# Antibody Fv design against 5-carboxymethyl-2-hydroxymuconate isomerase

The target is 5-carboxymethyl-2-hydroxymuconate isomerase from Rhodobacterales.

Target sequence (residues written without a prefix): MPHATLSYSADLDIDAPALLQEIEEILNAHDPGAGPCKGRAYPAQEFLHTHVLIRISALSKPHRDAAFTAALLSDLEMRIKARLSQACYFTLAIDYSGPNYVTNRFTPEA

Starting Fv (H: for heavy, L: for light, each numbered sequentially): VH: QVKLVESGGGVVQPGRSLRLSCEASGFTFKYRALHWVRQAPGKGLEWVAVIGSSGSVTYYADSVKGRFTISRDNSKNTVFMQMDSLRAEDTAVYYCHRPPVPGAGALDYWGQGTLVTVSS VL: DIQMTQSPSTLSASVGDRVTITCRASQSDVKFVAWYQQKAGKAPKLLIYKISNLQSGVPSRFSGSGSETDFTLTISSLQPDDVATYYCQQHDTRPRTFGQGTKVEIK

This is the structural model for those sequences.
Amino acid sequence: MPHATLSYSADLDIDAPALLQEIEEILNAHDPGAGPCKGRAYPAQEFLHTHVLIRISALSKPHRDAAFTAALLSDLEMRIKARLSQACYFTLAIDYSGPNYVTNRFTPEA
Amino acid sequence: QVKLVESGGGVVQPGRSLRLSCEASGFTFKYRALHWVRQAPGKGLEWVAVIGSSGSVTYYADSVKGRFTISRDNSKNTVFMQMDSLRAEDTAVYYCHRPPVPGAGALDYWGQGTLVTVSS
Amino acid sequence: DIQMTQSPSTLSASVGDRVTITCRASQSDVKFVAWYQQKAGKAPKLLIYKISNLQSGVPSRFSGSGSETDFTLTISSLQPDDVATYYCQQHDTRPRTFGQGTKVEIK
């Protein structure tokens, strides 16, 4: 179920598809069962302060405890920053979903 | 120069144990999940297990769950598989596998394989 | 689990023939399908990743296609070096699953 949202001020030169793909790779390296991480990017043409905000949502699971999350955040922060060439405010968050969700692959009938 | 080298295969009786090792080089080992894939003689490929980059998350095929344990030592660039309660159907060549990451351009790498034969 | 069903199990063709191997997923909207080639006594080799992307160093006569549940590996002009067993694999979900294999032979 993971999703990644990449929001950033448009004065940053970010290869958004490549960064979203790297986020998926890092998540799946830490948890090989995470599956596809659906990503989207929002360059902000109107903004206050040069910044990047990355939010990752995932299902709450017993193995995604504090130690797992700390290691994942540390790895994400390091490897994402390696792709940034400009100074900016940096925010990275992982949000675990509670029990009230629906997630699946939807296929319209022919 | 990515290399994966398996070892620890051999001939054992049913009910016994073996421990496989896979030594890795040529990439940042601690950034990658590693897999075991096996192939029974004359049969197709069967995925067996995977371990996440930190070693804390593991998954197993139903056919081996409860009997096999995958682990890793990132200081030694090595993945292990402890195989307990071996059965004749576990007879296979066991490959250490690093599959490609999506879109990163990372290449697919396999070890040479190590043969495990479980026979009376 | 997503099952991958390959057909045919064995395929015999002449040099120069167009060869098609199919793989059907038990669930729709599978997006991470790979194709592997395995020659006798060797480890498998990746040919195609993410349905249609050709791995570096793989001859252009190989191609992949498909969507939803049906995926195809095509060899546009079969060569003697292409004698091998071919496997599809999905890795959208755990467990990652292989097709049962297709053995390609030259008549």

All complexes here are computed models, and their binding outcomes are predicted, not measured.

## CDR-H2 and CDR-L3 around target residues 29–33

Variant 1 combines H:V50S and H:S53G and is expected to reduce affinity sharply. In the starting Fv, H:V50 rests against P32, while H:S53 hydrogen-bonds to the A29 backbone through both its backbone and its side chain. The variant has no reliable pose, plausibly because it gives up a nonpolar contact and the H:S53 hydroxyl together. The starting Fv remains the current lead.

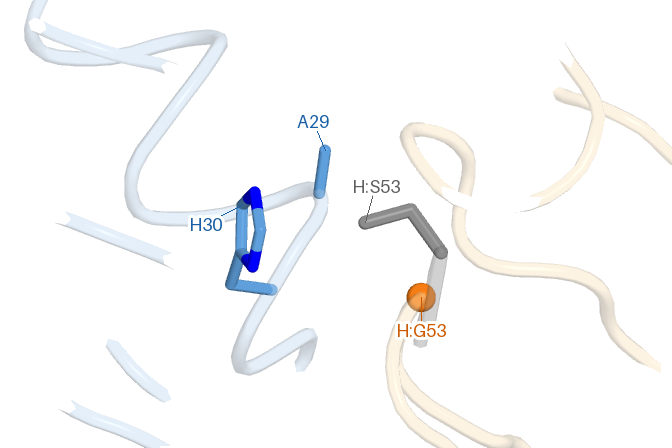
H:S53G beside A29 and H30, with old side chains gray, new ones orange and target residues blue in the close-ups. Throughout, dashed lines are the polar contacts of just the one model drawn; the text goes by what most predictions agree on, which may be fewer bonds.

Variant 2, with H:Y31F, H:S53G and H:A104V, is expected to reduce affinity greatly. Beforehand, H:Y31 lies against M78 and R79, and H:A104 grazes Q21 and E25. The new contacts cannot be modelled with confidence. Suspicion falls on H:S53G, shared with variant 1, though it is not tested alone.

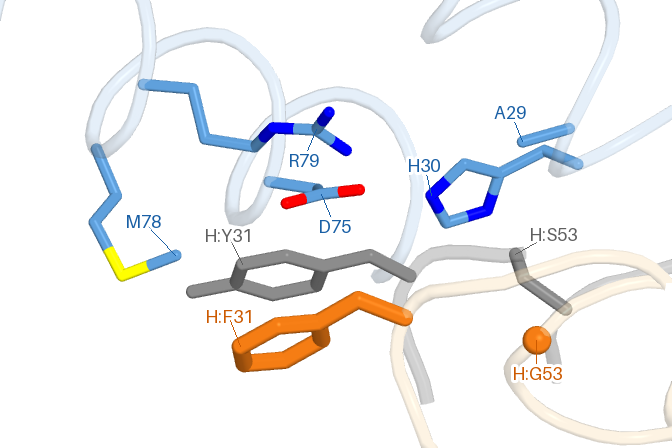
H:Y31F and H:S53G, overlaid on the earlier pose, near A29, H30, M78 and R79.

Variant 3 introduces L:H91K and L:R94P, which together are expected to enhance affinity. L:R94 holds a positive charge near K61, so proline probably relieves a repulsion as it settles against P32 and G33. Neither L:H91 nor L:K91 contacts the target consistently. Elsewhere, H:S53 gains a hydrogen bond to H30. This variant becomes the current lead.

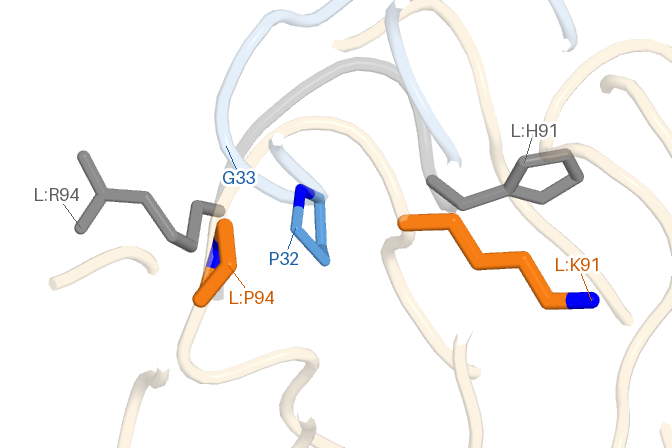
L:R94P and L:H91K, shown with P32 and G33.

## The F68–R79 helical surface and R105

Variant 4 adds H:Y31F and L:K31S and is expected to enhance affinity. H:Y31 contacts only R79 in the current lead, whereas H:F31 covers M78 too. L:K31 lies along R105, which serine only brushes. A less polar ring may suit methionine, and removing lysine may ease repulsion from arginine, but the two effects cannot be separated. Both mutations are carried forward.

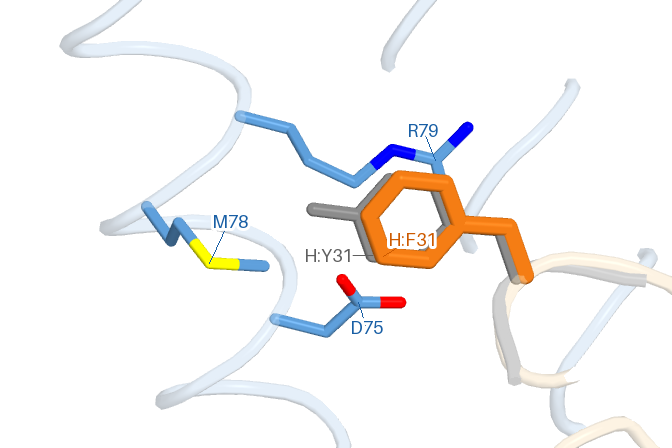
H:Y31F beside D75, M78 and R79.

In variant 5, H:V57L and H:P102A are expected to reduce affinity. Leucine keeps valine's partners, D31, H63 and F68. H:A102 meets E24 where proline met Q21, and H:F31 picks up D75. These contacts do not explain the decline, and neither mutation is kept.

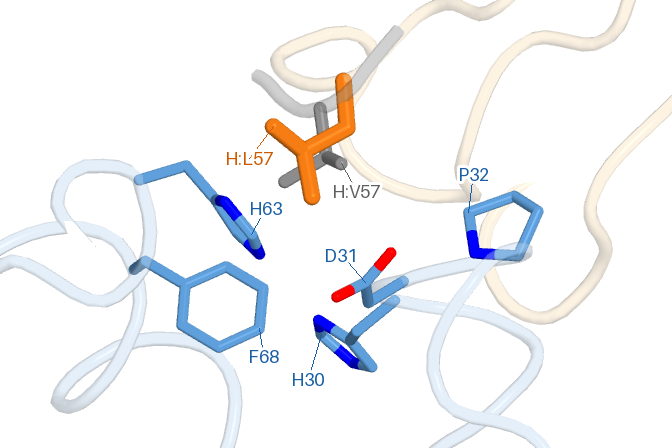
H:V57L among D31, H63 and F68.

Variant 6 carries H:F31Y, H:S54N and L:S31K, a set expected to reduce affinity. Tyrosine still reaches M78 and R79, H:N54 trades serine's faint contact with H30 for one with A71, and L:K31 skims P36 as well as R105. Undoing variant 4 is a plausible cause, although the contacts change little and H:S54N may contribute.

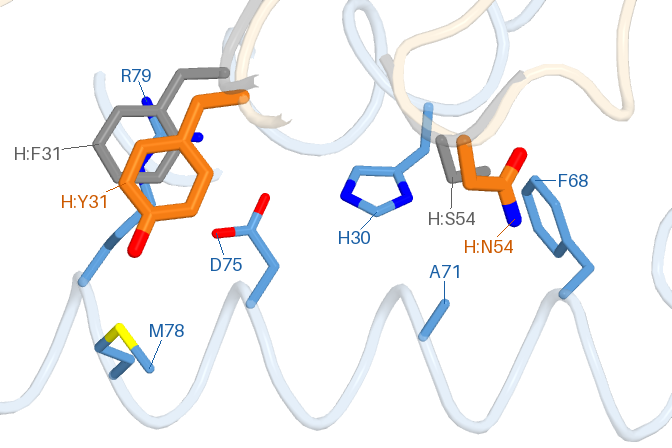
H:F31Y and H:S54N, shown with H30, A71, M78 and R79.

With L:D29L and L:I51E, variant 7 is expected to leave affinity about the same. L:D29 lies against R105 and hydrogen-bonds to its backbone, while leucine hardly reaches it. L:E51 loses isoleucine's marginal contact with R105. These interactions appear dispensable, and variant 4 stays the current lead.

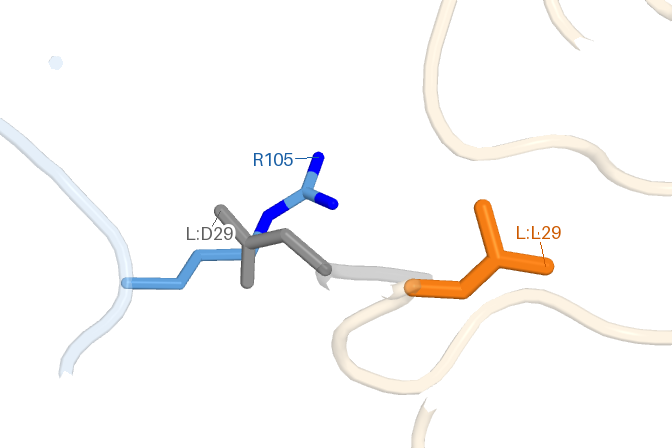
L:D29L near R105, with the old binder overlaid on the new pose.

## The D31–P36 loop and its neighbouring helices

Variant 8 pairs H:Y59K with H:P102D and is expected to reduce affinity steeply. H:Y59 normally hydrogen-bonds to D31 and covers P32 and G33, while H:P102 touches Q21. No dependable pose emerges. Lysine could in principle pair with D31, but a flexible chain is probably a poor substitute for a flat ring here.

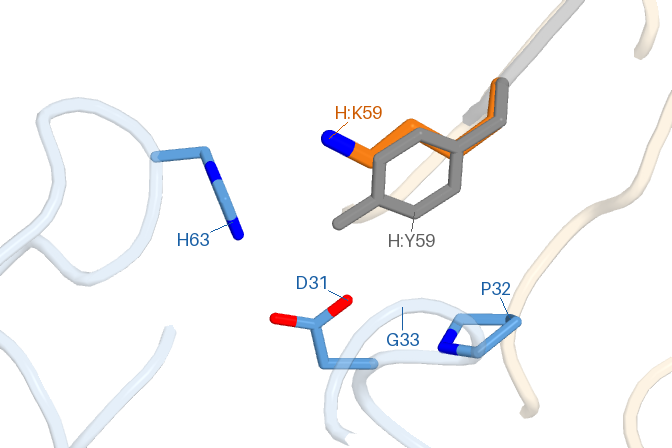
H:Y59K, overlaid on the earlier pose, near D31, P32, G33 and H63.

The mutations of variant 9, H:F31N and H:Y59H, are expected to reduce affinity greatly. Asparagine keeps R79 but loses M78. Histidine lacks tyrosine's hydrogen bond and only grazes D31 and G33. Both replacements are smaller and more polar, so either could account for the loss.

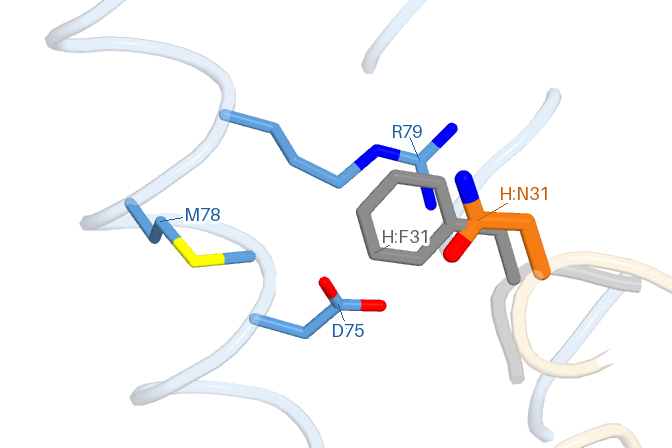
H:F31N beside D75, M78 and R79.

Variant 10 makes H:I51R and L:F32P and is expected to reduce affinity markedly. H:R51, like isoleucine, has only a glancing contact with P32. L:F32 sits against P36, a typical aromatic–proline pairing, and L:P32 has no lasting contact. New contacts from H:S54 to H30 and from H:Y59 to D31 apparently do not compensate. Either mutation might also distort its own loop.

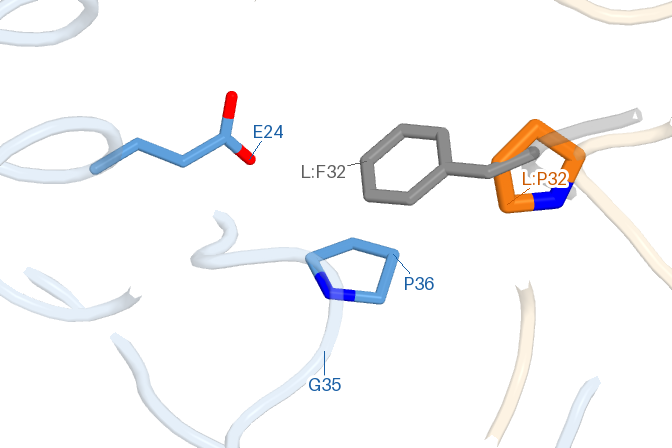
L:F32P, shown with E24, G35 and P36.

In variant 11, H:V50R and H:S53D are expected to reduce affinity severely. The complex cannot be placed with confidence. Arginine brings bulk and charge where valine meets P32, and charged aspartate cannot donate a side-chain hydrogen bond to the A29 backbone as serine can. Both seem poorly matched to this surface.

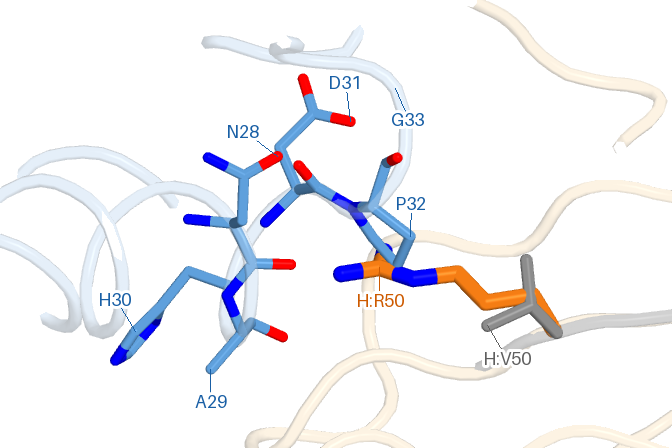
H:V50R, overlaid on the earlier pose, beside target residues N28 through G33.

Variant 12, carrying H:G52T and H:S53V, is expected to reduce affinity by a wide margin. H:G52 lies just within reach of A29, H30 and P32, next to the hydrogen bonds of H:S53. The new pose is uncertain, but two branched side chains may crowd this approach, and valine has no hydroxyl to offer A29.

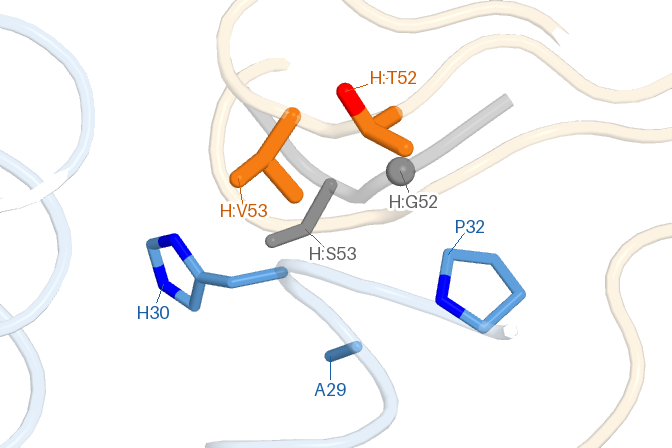
H:G52T and H:S53V near A29, H30 and P32.

Variant 13 combines H:G103F, L:S31L and L:P94E and is expected to enhance affinity. Where H:G103 only brushes Q21, phenylalanine spreads across E24, N28, G35 and P36. L:L31 makes fuller contact with R105 than serine does, without lysine's charge. L:E94 loosens proline's contact with G33 and just reaches P32. The added aromatic surface is a likely contributor, though no variant isolates it. All three mutations enter the current lead.

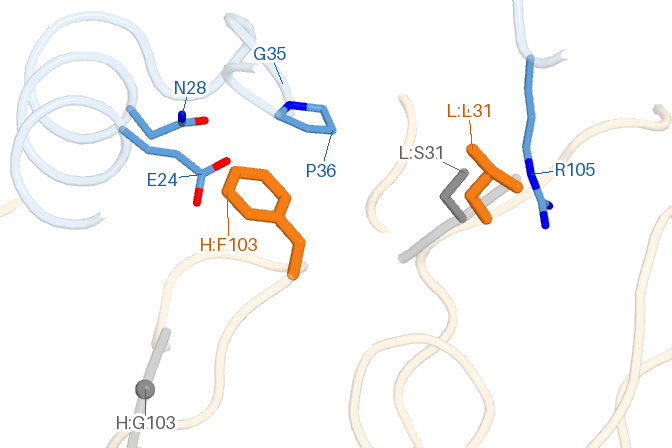
H:G103F and L:S31L with E24, N28, G35, P36 and R105, the old binder overlaid on the new pose.

With H:F31N and H:V57H, variant 14 is expected to reduce affinity sharply. Asparagine again loses M78. Histidine keeps H63 and F68 but shifts from D31 to P32, and H:Y59 loses both its bond to D31 and its contact with G33. This suggests that a mutation can cost a neighbour's interactions as well as its own.

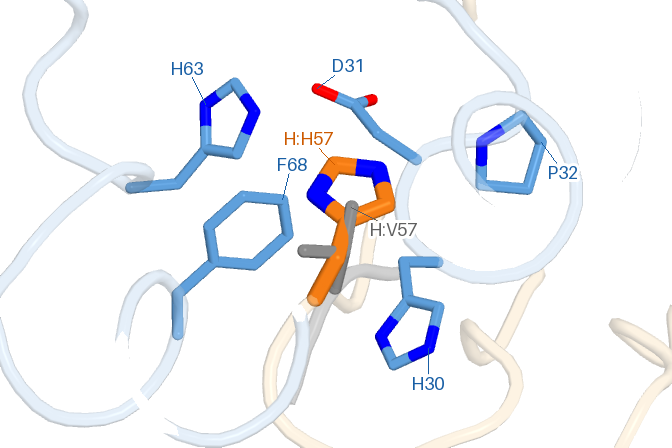
H:V57H among D31, P32, H63 and F68.

Variant 15 introduces H:G52Y and L:E94Y, a pair expected to reduce affinity greatly. Both original residues lightly touch the stretch around P32, and the variant yields no trustworthy pose. There may be too little room for the rings, particularly in place of glycine, which would also fit variant 12.

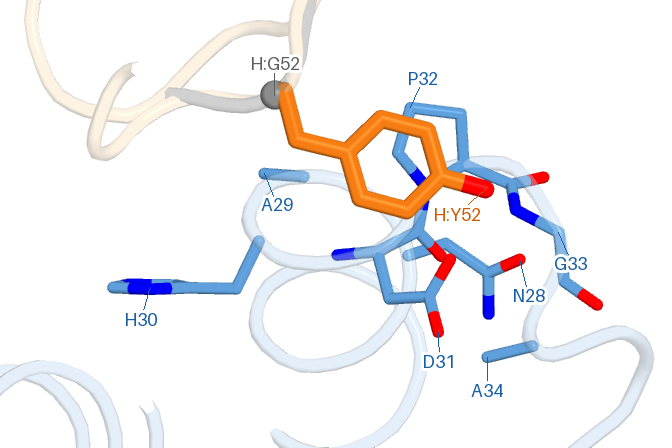
H:G52Y, overlaid on the earlier pose, beside target residues N28 through A34.

## The whole interface

Variant 13 is the best design overall and is expected to enhance affinity greatly over the starting Fv. It carries H:Y31F, H:G103F, L:K31L, L:H91K and L:R94E.

Final Fv: VH: QVKLVESGGGVVQPGRSLRLSCEASGFTFKFRALHWVRQAPGKGLEWVAVIGSSGSVTYYADSVKGRFTISRDNSKNTVFMQMDSLRAEDTAVYYCHRPPVPFAGALDYWGQGTLVTVSS VL: DIQMTQSPSTLSASVGDRVTITCRASQSDVLFVAWYQQKAGKAPKLLIYKISNLQSGVPSRFSGSGSETDFTLTISSLQPDDVATYYCQQKDTEPRTFGQGTKVEIK

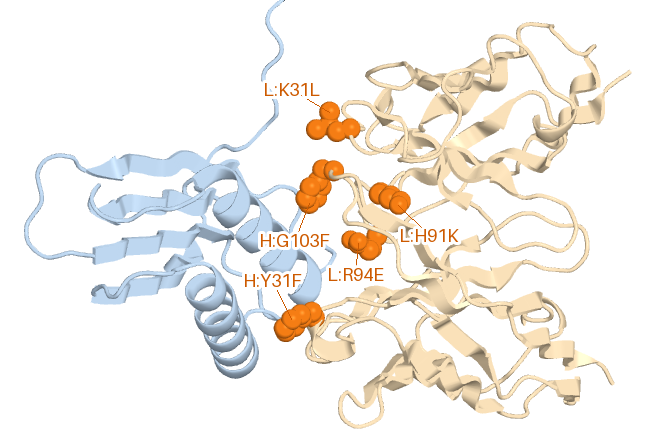
The final complex, with the target pale blue, the binder pale orange and side chains that differ from the start as orange spheres.

The predictions favor a close fit around A29–G33. This calls for a compact nonpolar H:V50 against P32, the backbone and hydroxyl of H:S53 bonded to A29, and H:V57 against D31, H63 and F68. H:Y59 supplies both a hydrogen bond to D31 and a ring over P32 and G33, while L:R96 bonds to the P32 backbone.

Around that core, the models prefer aromatic or nonpolar surface: H:F31 on M78 and R79, H:F103 across E24, N28, G35 and P36, L:F32 on P36, and L:L31 along R105.

The predictions argue against replacing H:S53, adding bulk at H:G52, enlarging H:V57, making H:V50 polar, or exchanging the interface rings for smaller or charged residues. Positive charge facing K61 or R105 also looks unfavorable. Because every variant combines mutations, each single-position preference remains an inference.